User: The target is a type II toxin-antitoxin system VapC family toxin from Acidiferrobacter sp.: MILYLDTSAYVRLYVREEGHGFVWQASQKAQQIAVHRIAYAETRAAPTKMLCMDRLTRREVTSIKKVFESDWDKTLRIVPDERMMRRAGDFAEYYNLRGYDSVHLAAAESLIIGHGSGFLHAVGLSLLTAD

The starting design is a 76-residue minibinder: QIRFSDKKSKIVLLAMKFMRAFSSAQSSKEEEVDEAVDEFFKILEEANELLKKPEVTDDDIESFEKKEKEFVEKYQ

A model of the two together, with the target as the first chain:
Amino acid sequence: MILYLDTSAYVRLYVREEGHGFVWQASQKAQQIAVHRIAYAETRAAPTKMLCMDRLTRREVTSIKKVFESDWDKTLRIVPDERMMRRAGDFAEYYNLRGYDSVHLAAAESLIIGHGSGFLHAVGLSLLTAD
Amino acid sequence: QIRFSDKKSKIVLLAMKFMRAFSSAQSSKEEEVDEAVDEFFKILEEANELLKKPEVTDDDIESFEKKEKEFVEKYQ
Repeated sequence: MILYLDTSAYVRLYVREEGHGFVWQASQKAQQIAVHRIAYAETRAAPTKMLCMDRLTRREVTSIKKVFESDWDKTLRIVPDERMMRRAGDFAEYYNLRGYDSVHLAAAESLIIGHGSGFLHAVGLSLLTAD
Repeated sequence: QIRFSDKKSKIVLLAMKFMRAFSSAQSSKEEEVDEAVDEFFKILEEANELLKKPEVTDDDIESFEKKEKEFVEKYQ
């Protein structure tokens, strides 16, 4: 199974926050992790924000970056294009999603279609507080 | 020009909502994490089987959503 992670789930692999254990064990059982390419910037930003809040030391931030950078080249990285963004717009209207969440849904859909049969399933989270 | 039917895109959306619940699930015990991960993958494999069908029915969506709700309640 290819497991798509949204940025909030993906970042939990590298920082010890609530949900780390679940996401980490899921990543160990998955054959492949897939993310939207935006996850790079967010995963670089999260440890730095924690450093500013005194929740991490600079040495810990450096270590997290090194591990993340090593993993990044092995991660399936979904690249946005015009069609994906237009599809995200459709999802935002259909499901009353935030724009960012609709982009993740469109990325997950693109992964399923692009790998040939819809037999590969990708799932990510930070959907949705649609009331 | 492959486009999901509205019902297949609903399954993907429900699976993504399910991942959010799973990612924020808390357990103080390691055995509960292992059980939750196993059940999580079982539910995701059911989503994959639904996506393989020629058509996804409203009953399929309701059954899948019920399983997700039961999972969330079990691990809250």

How does it sit?

Advisor: The structures here are computed, so every contact and binding outcome is a prediction, not a measurement. In binder helix 1, Val12, Leu13 and Met16 gather around target Leu105, while binder Ser9 hydrogen-bonds to target Tyr95. In helix 3, Val37 and Phe41 cover a patch that includes target Met1, Phe22, Ala26 and Lys29. Each variant mutates the reference, meaning the best binder so far, and is compared with it.

User: Should I expect Arg20→Lys to leave binding intact, or change it?

Advisor: Expect a change for the better, making this the reference. Arginine has no steady partner, whereas the shorter lysine rests against target Thr129 from helix 1. Elsewhere, the backbone of binder Phe4 gains hydrogen bonds to target Arg87 and Glu109, so the benefit may be partly indirect.

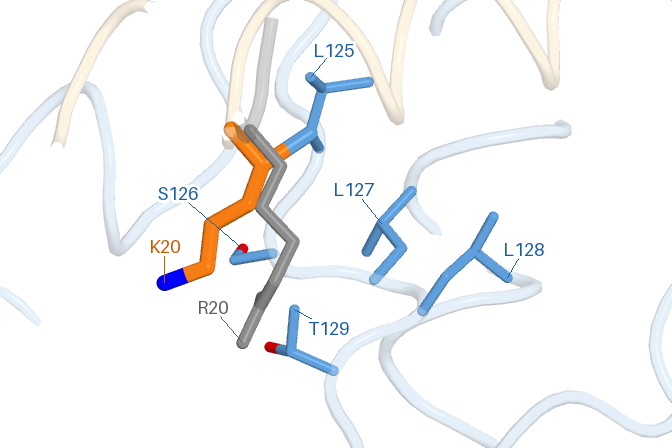
Arg20→Lys near target Leu128 and Thr129, with the old side chain gray, the new one orange and target residues blue. Dashes in these pictures mark polar contacts in a single prediction; some don't hold up in repeat predictions, and the text doesn't count them.

User: Is the variant with Ser23→Gly and Val37→Leu better, worse, or the same?

Advisor: Predicted binding is worse. Leucine meets the same target residues as valine, but glycine gives up serine's contact with target Ala9, and binder Phe4 loses its backbone hydrogen bonds. Glycine may loosen helix 1, though either mutation could be responsible.

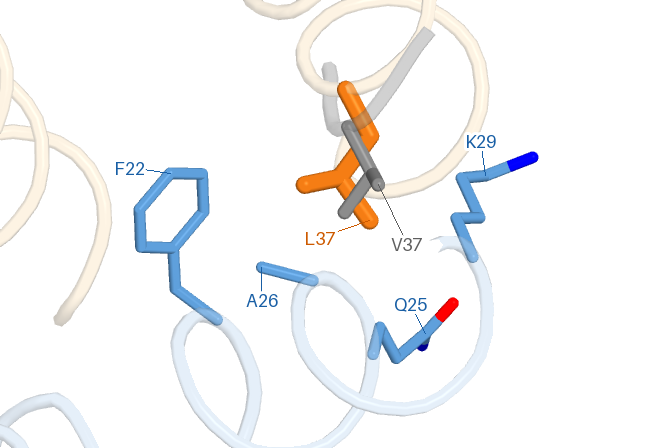
Val37→Leu beside target Phe22, Gln25, Ala26 and Lys29.

User: Does the design bind better with Arg3→Glu and Phe4→Lys?

Advisor: No, it is predicted to bind about the same, so the reference stays. Both loop positions lose their steady contacts, including phenylalanine's with target Ile112 and Ile113. Removing the repulsion between binder Arg3 and target Arg87 might offset that loss.

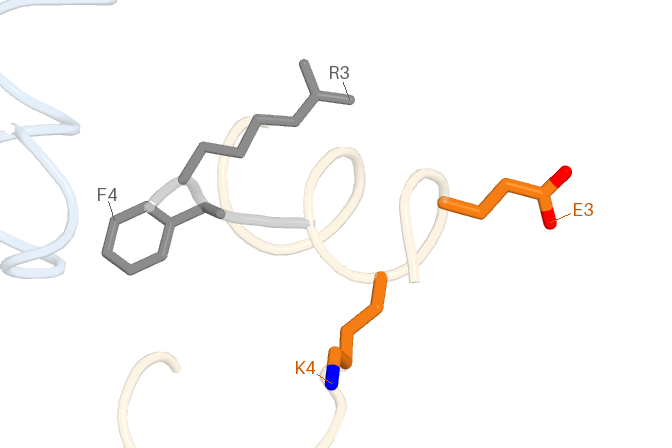
Arg3→Glu and Phe4→Lys, with the old binder laid onto the new pose and no target residue close enough to draw.

User: What is the expected effect of Phe41→Arg with Ala47→Pro?

Advisor: They are expected to diminish binding. Phenylalanine lies against target Met1, Ala26 and Lys29; arginine keeps only the lysine, bringing like charges together. Proline may also distort helix 3, so there are two plausible causes.

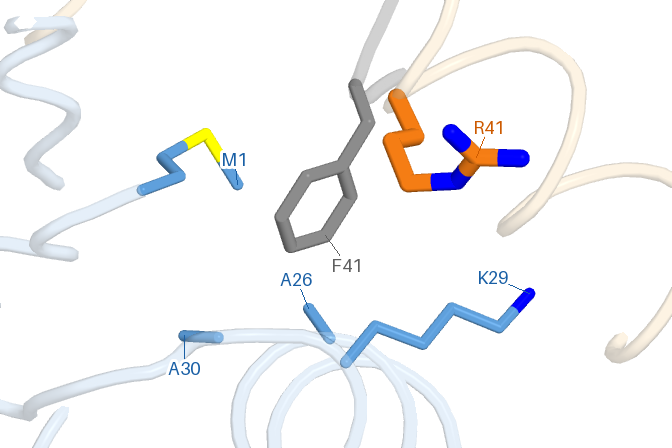
Phe41→Arg with target Met1, Ala26, Lys29 and Ala30.

User: Do Gln26→Glu and Ala47→Leu improve affinity?

Advisor: No, predicted affinity is steady, and neither is kept. In helix 2, glutamate trades glutamine's contact with target Glu18 for a hydrogen bond to the backbone of target Gly19. Alanine only grazes target Leu120, and the larger leucine finds no lasting partner.

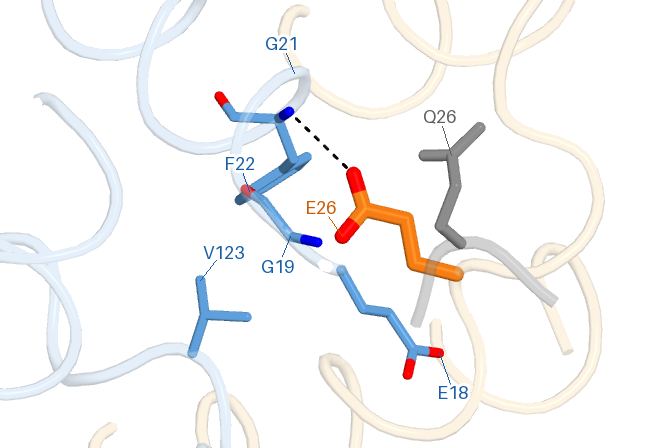
Gln26→Glu near target Glu18, Gly19 and Phe22.

User: Should I expect Phe4→Leu and Asp34→Glu to change binding?

Advisor: Yes, the prediction improves, and both enter the reference. Leucine keeps the backbone hydrogen bonds to target Arg87 and Glu109 and still touches target Ile113, though no longer Ile112. Binder position 34 remains marginal, while binder Met19 gains contact with target Phe22. These small differences do not clearly explain the gain.

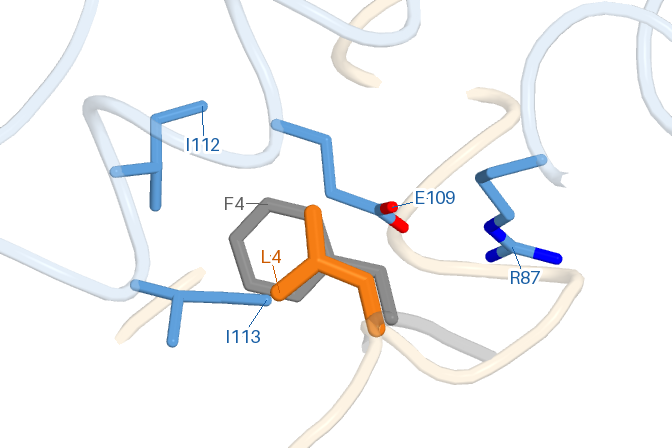
Phe4→Leu among target Arg87, Glu109, Ile112 and Ile113.

User: How does Ala15→Ile with Met16→Asn compare with the reference?

Advisor: It is computed to bind worse. Methionine reaches target Tyr4, His104 and Leu105, whereas the short, polar asparagine meets only target Val123. Isoleucine, like alanine, just brushes the surface. Lost nonpolar packing is a likely cause, though the mutations are not separated.

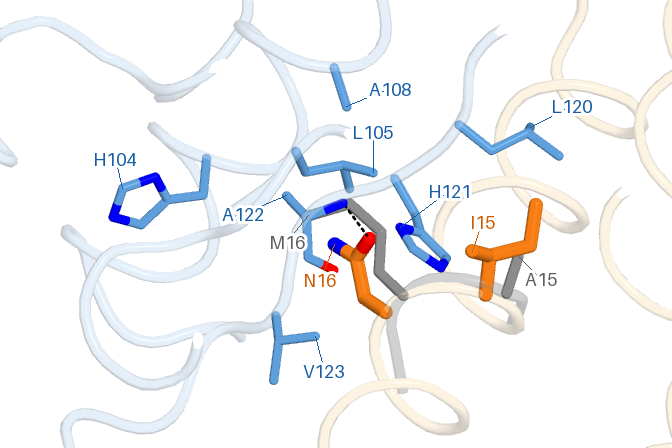
Ala15→Ile and Met16→Asn near target His104, Leu105, His121 and Val123.

User: Does the design bind better with Phe22→Trp?

Advisor: No, modelled binding is about the same, and phenylalanine stays. Either ring leans on the target's own Phe22, and the larger one picks up no additional partner.

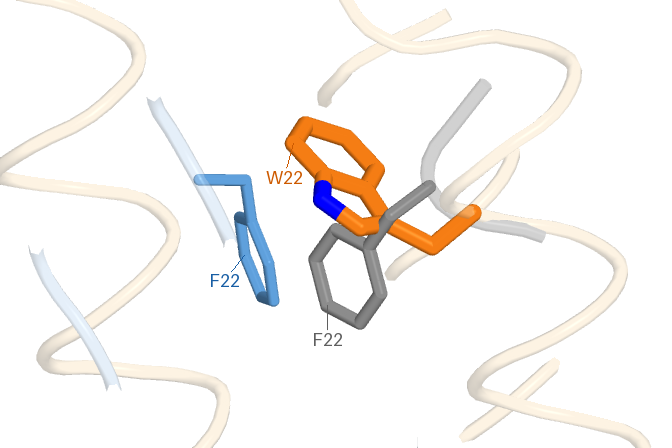
Binder Phe22→Trp against target Phe22.

User: What effect is expected from Leu13→Thr and Leu51→Asn?

Advisor: Binding is expected to fall sharply. In the reference, binder Leu13 nestles among target Tyr95, Leu97 and Leu105, and binder Leu51 meets target Ile112 and Phe119. Polar replacements probably suit these hydrophobic patches poorly, but the variant cannot be placed reliably, so its contacts are unknown.

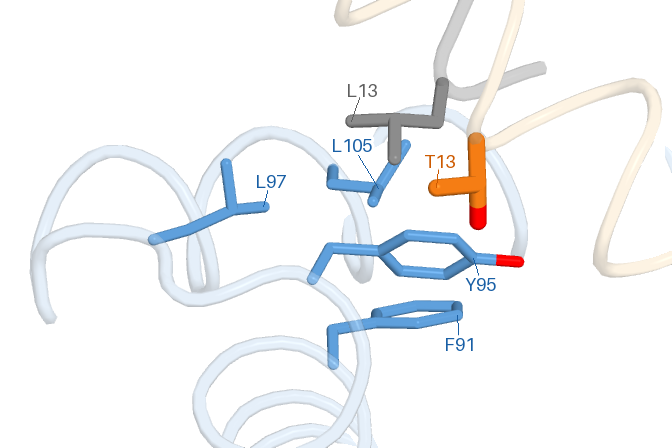
Leu13→Thr with target Phe91, Tyr95, Leu97 and Leu105.

User: Does Leu13→Asn alone improve affinity?

Advisor: No, predicted affinity drops steeply. Asparagine keeps target Tyr95 but loses Leu97 and Leu105. The binder shifts, and its Leu4 loses its backbone hydrogen bonds. This single mutation suggests that leucine's hydrophobic fit anchors helix 1.

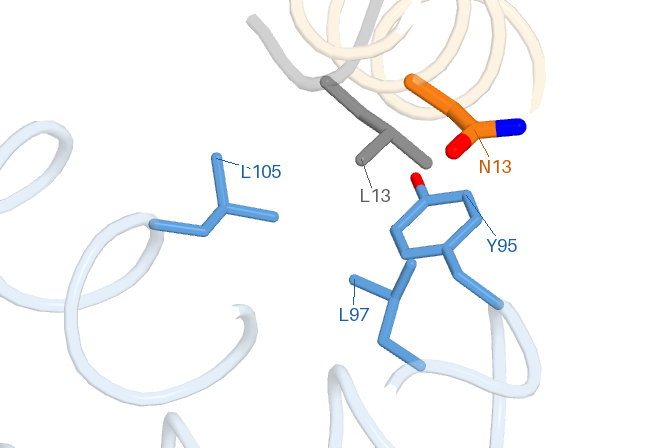
Leu13→Asn beside target Tyr95, Leu97 and Leu105.

User: Would Arg3→Asp and Ala21→Leu leave binding intact, or change it?

Advisor: They are predicted to change it for the worse. Aspartate replaces arginine's repulsion with salt bridges to target Arg83 and Arg87, but also approaches the negative target Glu109. Binder position 21 has no steady contact either way. The new repulsion or the added leucine might outweigh the bridges; the contacts do not settle it.

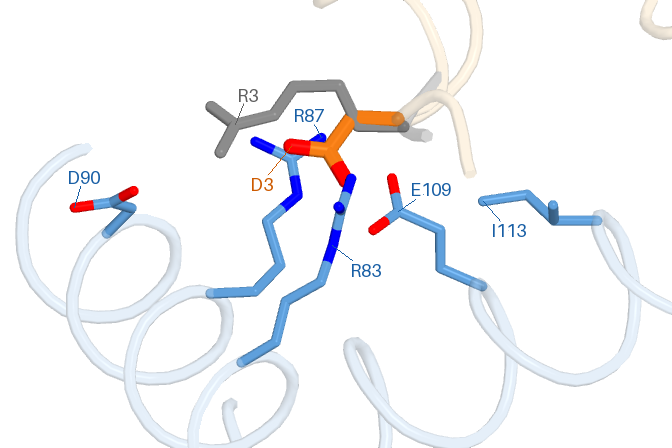
Arg3→Asp near target Arg83, Arg87 and Glu109.

User: Is Leu4→Met better, worse, or the same as the reference?

Advisor: Worse, by prediction. Methionine adds contact with target Ile112 but loses the backbone hydrogen bond to target Arg87. The pose also moves, bringing binder Lys20 near the similarly charged target Arg98. That rearrangement may cost more than the added packing returns.

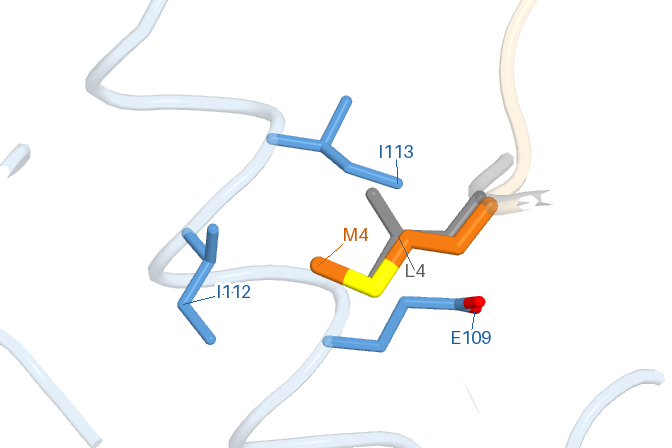
Leu4→Met with target Glu109, Ile112 and Ile113.

User: Does the design bind better with Leu4→Tyr?

Advisor: No, it is modelled to bind worse. Tyrosine touches target Ile113, but the binder shifts and the backbone hydrogen bonds to target Arg87 and Glu109 disappear. Phenylalanine can keep those bonds, so an aromatic ring alone is unlikely to be the problem.

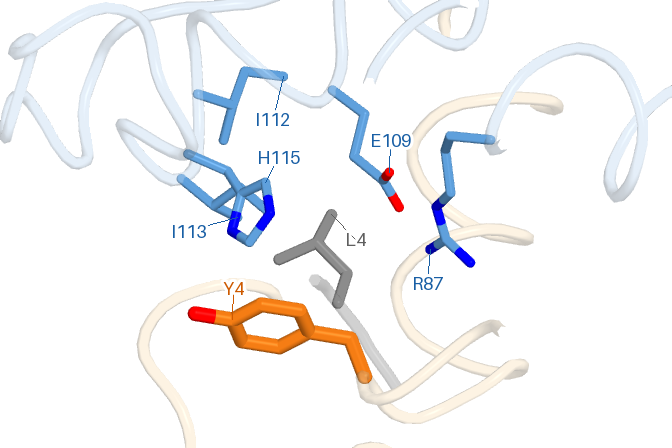
Leu4→Tyr near target Arg87, Glu109 and Ile113.

User: What is the expected effect of Val12→Leu and Leu44→Met?

Advisor: They are expected to enhance binding, and both are carried forward. Leucine keeps valine's contacts with target Leu105 and Ile112 and extends to Ala108 and Glu109, plausibly filling the space along that target helix better. Methionine retains target Met1 but loses Leu120. The pose shifts too, and neither mutation can take sole credit.

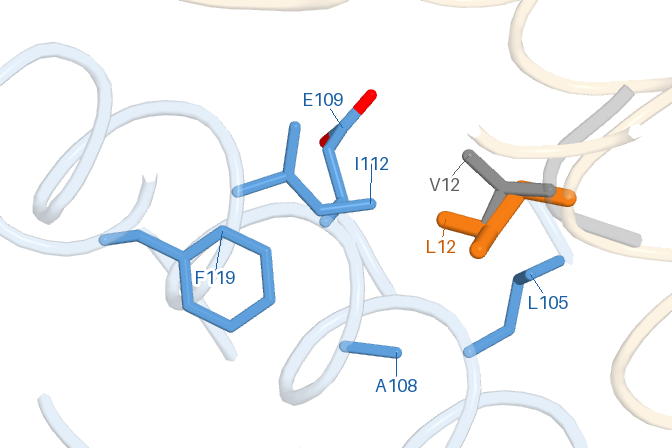
Val12→Leu against target Leu105, Ala108, Glu109 and Ile112.

User: Do Arg3→His and Met19→Ser improve affinity?

Advisor: Yes, predicted affinity improves, and this becomes the reference. Histidine, usually neutral, stays against target Arg87 without arginine's repulsion. Serine exchanges methionine's contact with target Leu5 for a hydrogen bond to the backbone of target Leu127 and contact with Leu128. Either change could account for the gain.

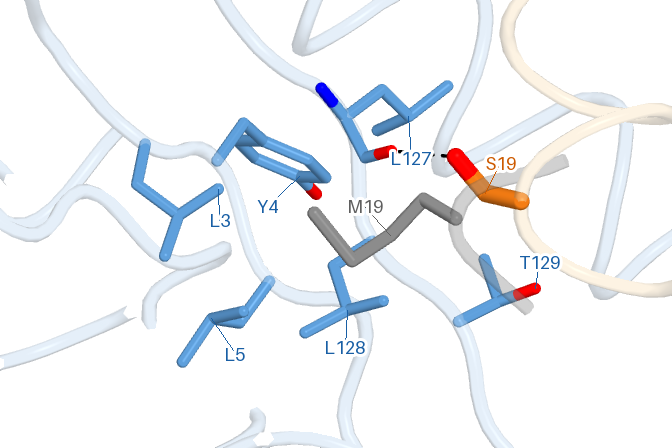
Met19→Ser near target Leu5, Leu127 and Leu128.

User: Should I expect binding to hold or change with Asp6→Pro and Asn48→Leu?

Advisor: Expect it to weaken. Asparagine sits against target Gly124 and Leu125 and hydrogen-bonds to the latter's backbone. Leucine's side chain cannot make that bond and merely skims target Met1. Binder position 6 stays peripheral, so the lost bond is a plausible cause, though proline may also affect helix 1.

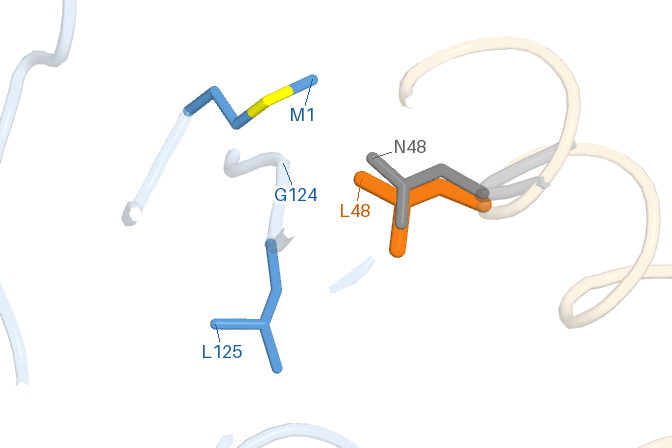
Asn48→Leu with target Met1, Gly124 and Leu125.

User: Is Val37→Ala with Phe41→Arg better, worse, or the same?

Advisor: Far worse in predicted binding. Valine and phenylalanine together cover target Met1, Leu3, Phe22, Gln25, Ala26, Lys29 and Ser126. Alanine scarcely reaches the surface and arginine keeps only target Met1, which probably removes much of helix 3's grip.

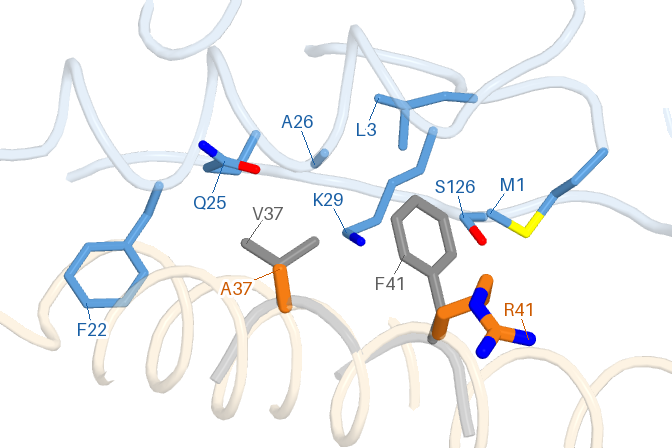
Val37→Ala and Phe41→Arg near target Met1, Phe22, Ala26 and Lys29.

User: Does the design bind better with Ala25→Met and Phe40→Leu?

Advisor: No, the prediction is worse. Methionine gains a contact with target Phe22 that alanine lacks. However, phenylalanine spans target Phe22 and Leu128, while leucine only grazes target Leu125. Binder Lys20 also loses its salt bridge to target Asp101. Together these losses seem to outweigh the gain.

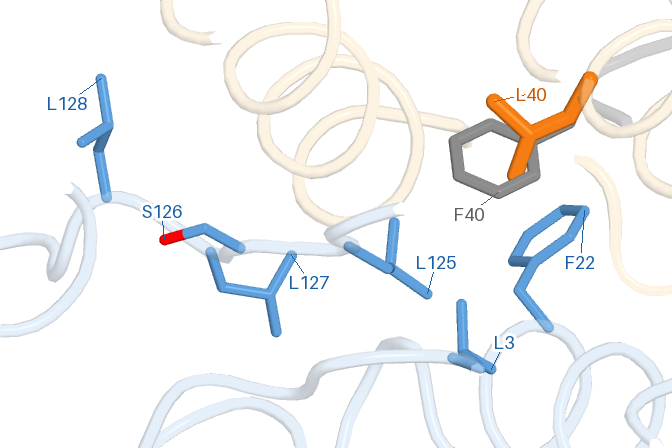
Phe40→Leu near target Phe22, Leu125 and Leu128.

User: What effect is expected from Phe41→Lys?

Advisor: It is expected to diminish binding. Lysine still touches target Met1 and Lys29 but loses Leu3, Ala26 and Ser126. As the arginine variants also suggest, a flexible, positive side chain seems a poor substitute for the broad nonpolar ring.

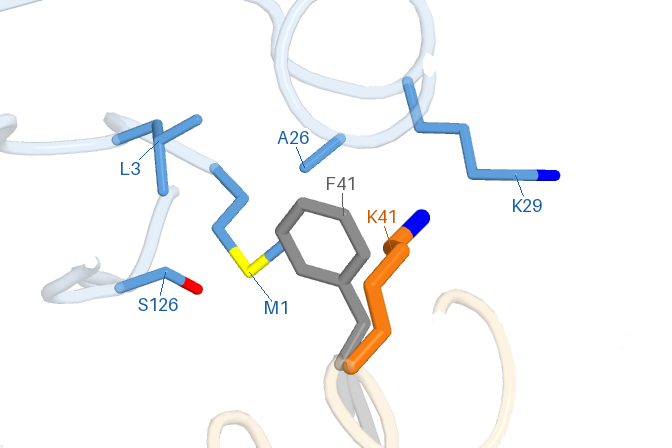
Phe41→Lys among target Met1, Leu3, Ala26, Lys29 and Ser126.

User: Which design is best overall?

Advisor: The one carrying Arg3→His, Phe4→Leu, Val12→Leu, Met19→Ser, Arg20→Lys, Asp34→Glu and Leu44→Met. It is predicted to bind far better than the start, and its interface is modelled with confidence.

Its sequence is: QIHLSDKKSKILLLAMKFSKAFSSAQSSKEEEVEEAVDEFFKIMEEANELLKKPEVTDDDIESFEKKEKEFVEKYQ

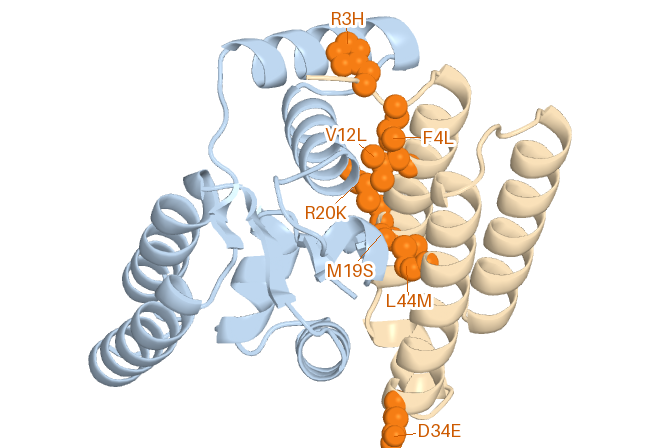
The final complex, with the target pale blue, the binder pale orange and side chains that differ from the start as orange spheres.

User: What does this target want from a binder?

Advisor: The predictions favor two hydrophobic faces. On helix 1, Leu12, Leu13 and Met16 cover the area around target Leu97, Leu105 and Ile112. On helix 3, Val37, Phe40 and Phe41 cover target Leu3, Phe22, Ala26 and Leu128. Single mutations support binder Leu13 and Phe41; evidence for the others comes from paired changes.

Around those faces, the favored design uses small polar side chains, Ser19 and Asn48, to hydrogen-bond with the backbone of a target strand, and places its Lys20 by target Asp101 and Thr129. Its loop has His3 beside target Arg87, and Leu4, which fares better than methionine or tyrosine, beside target Glu109 and Ile113.

The predictions argue against a small polar residue at binder position 13 or a positive one at 41 and, less directly, against shrinking positions 16, 37 and 40. They favor preserving this packing and these backbone bonds, since extra bulk or new salt bridges do not reliably help.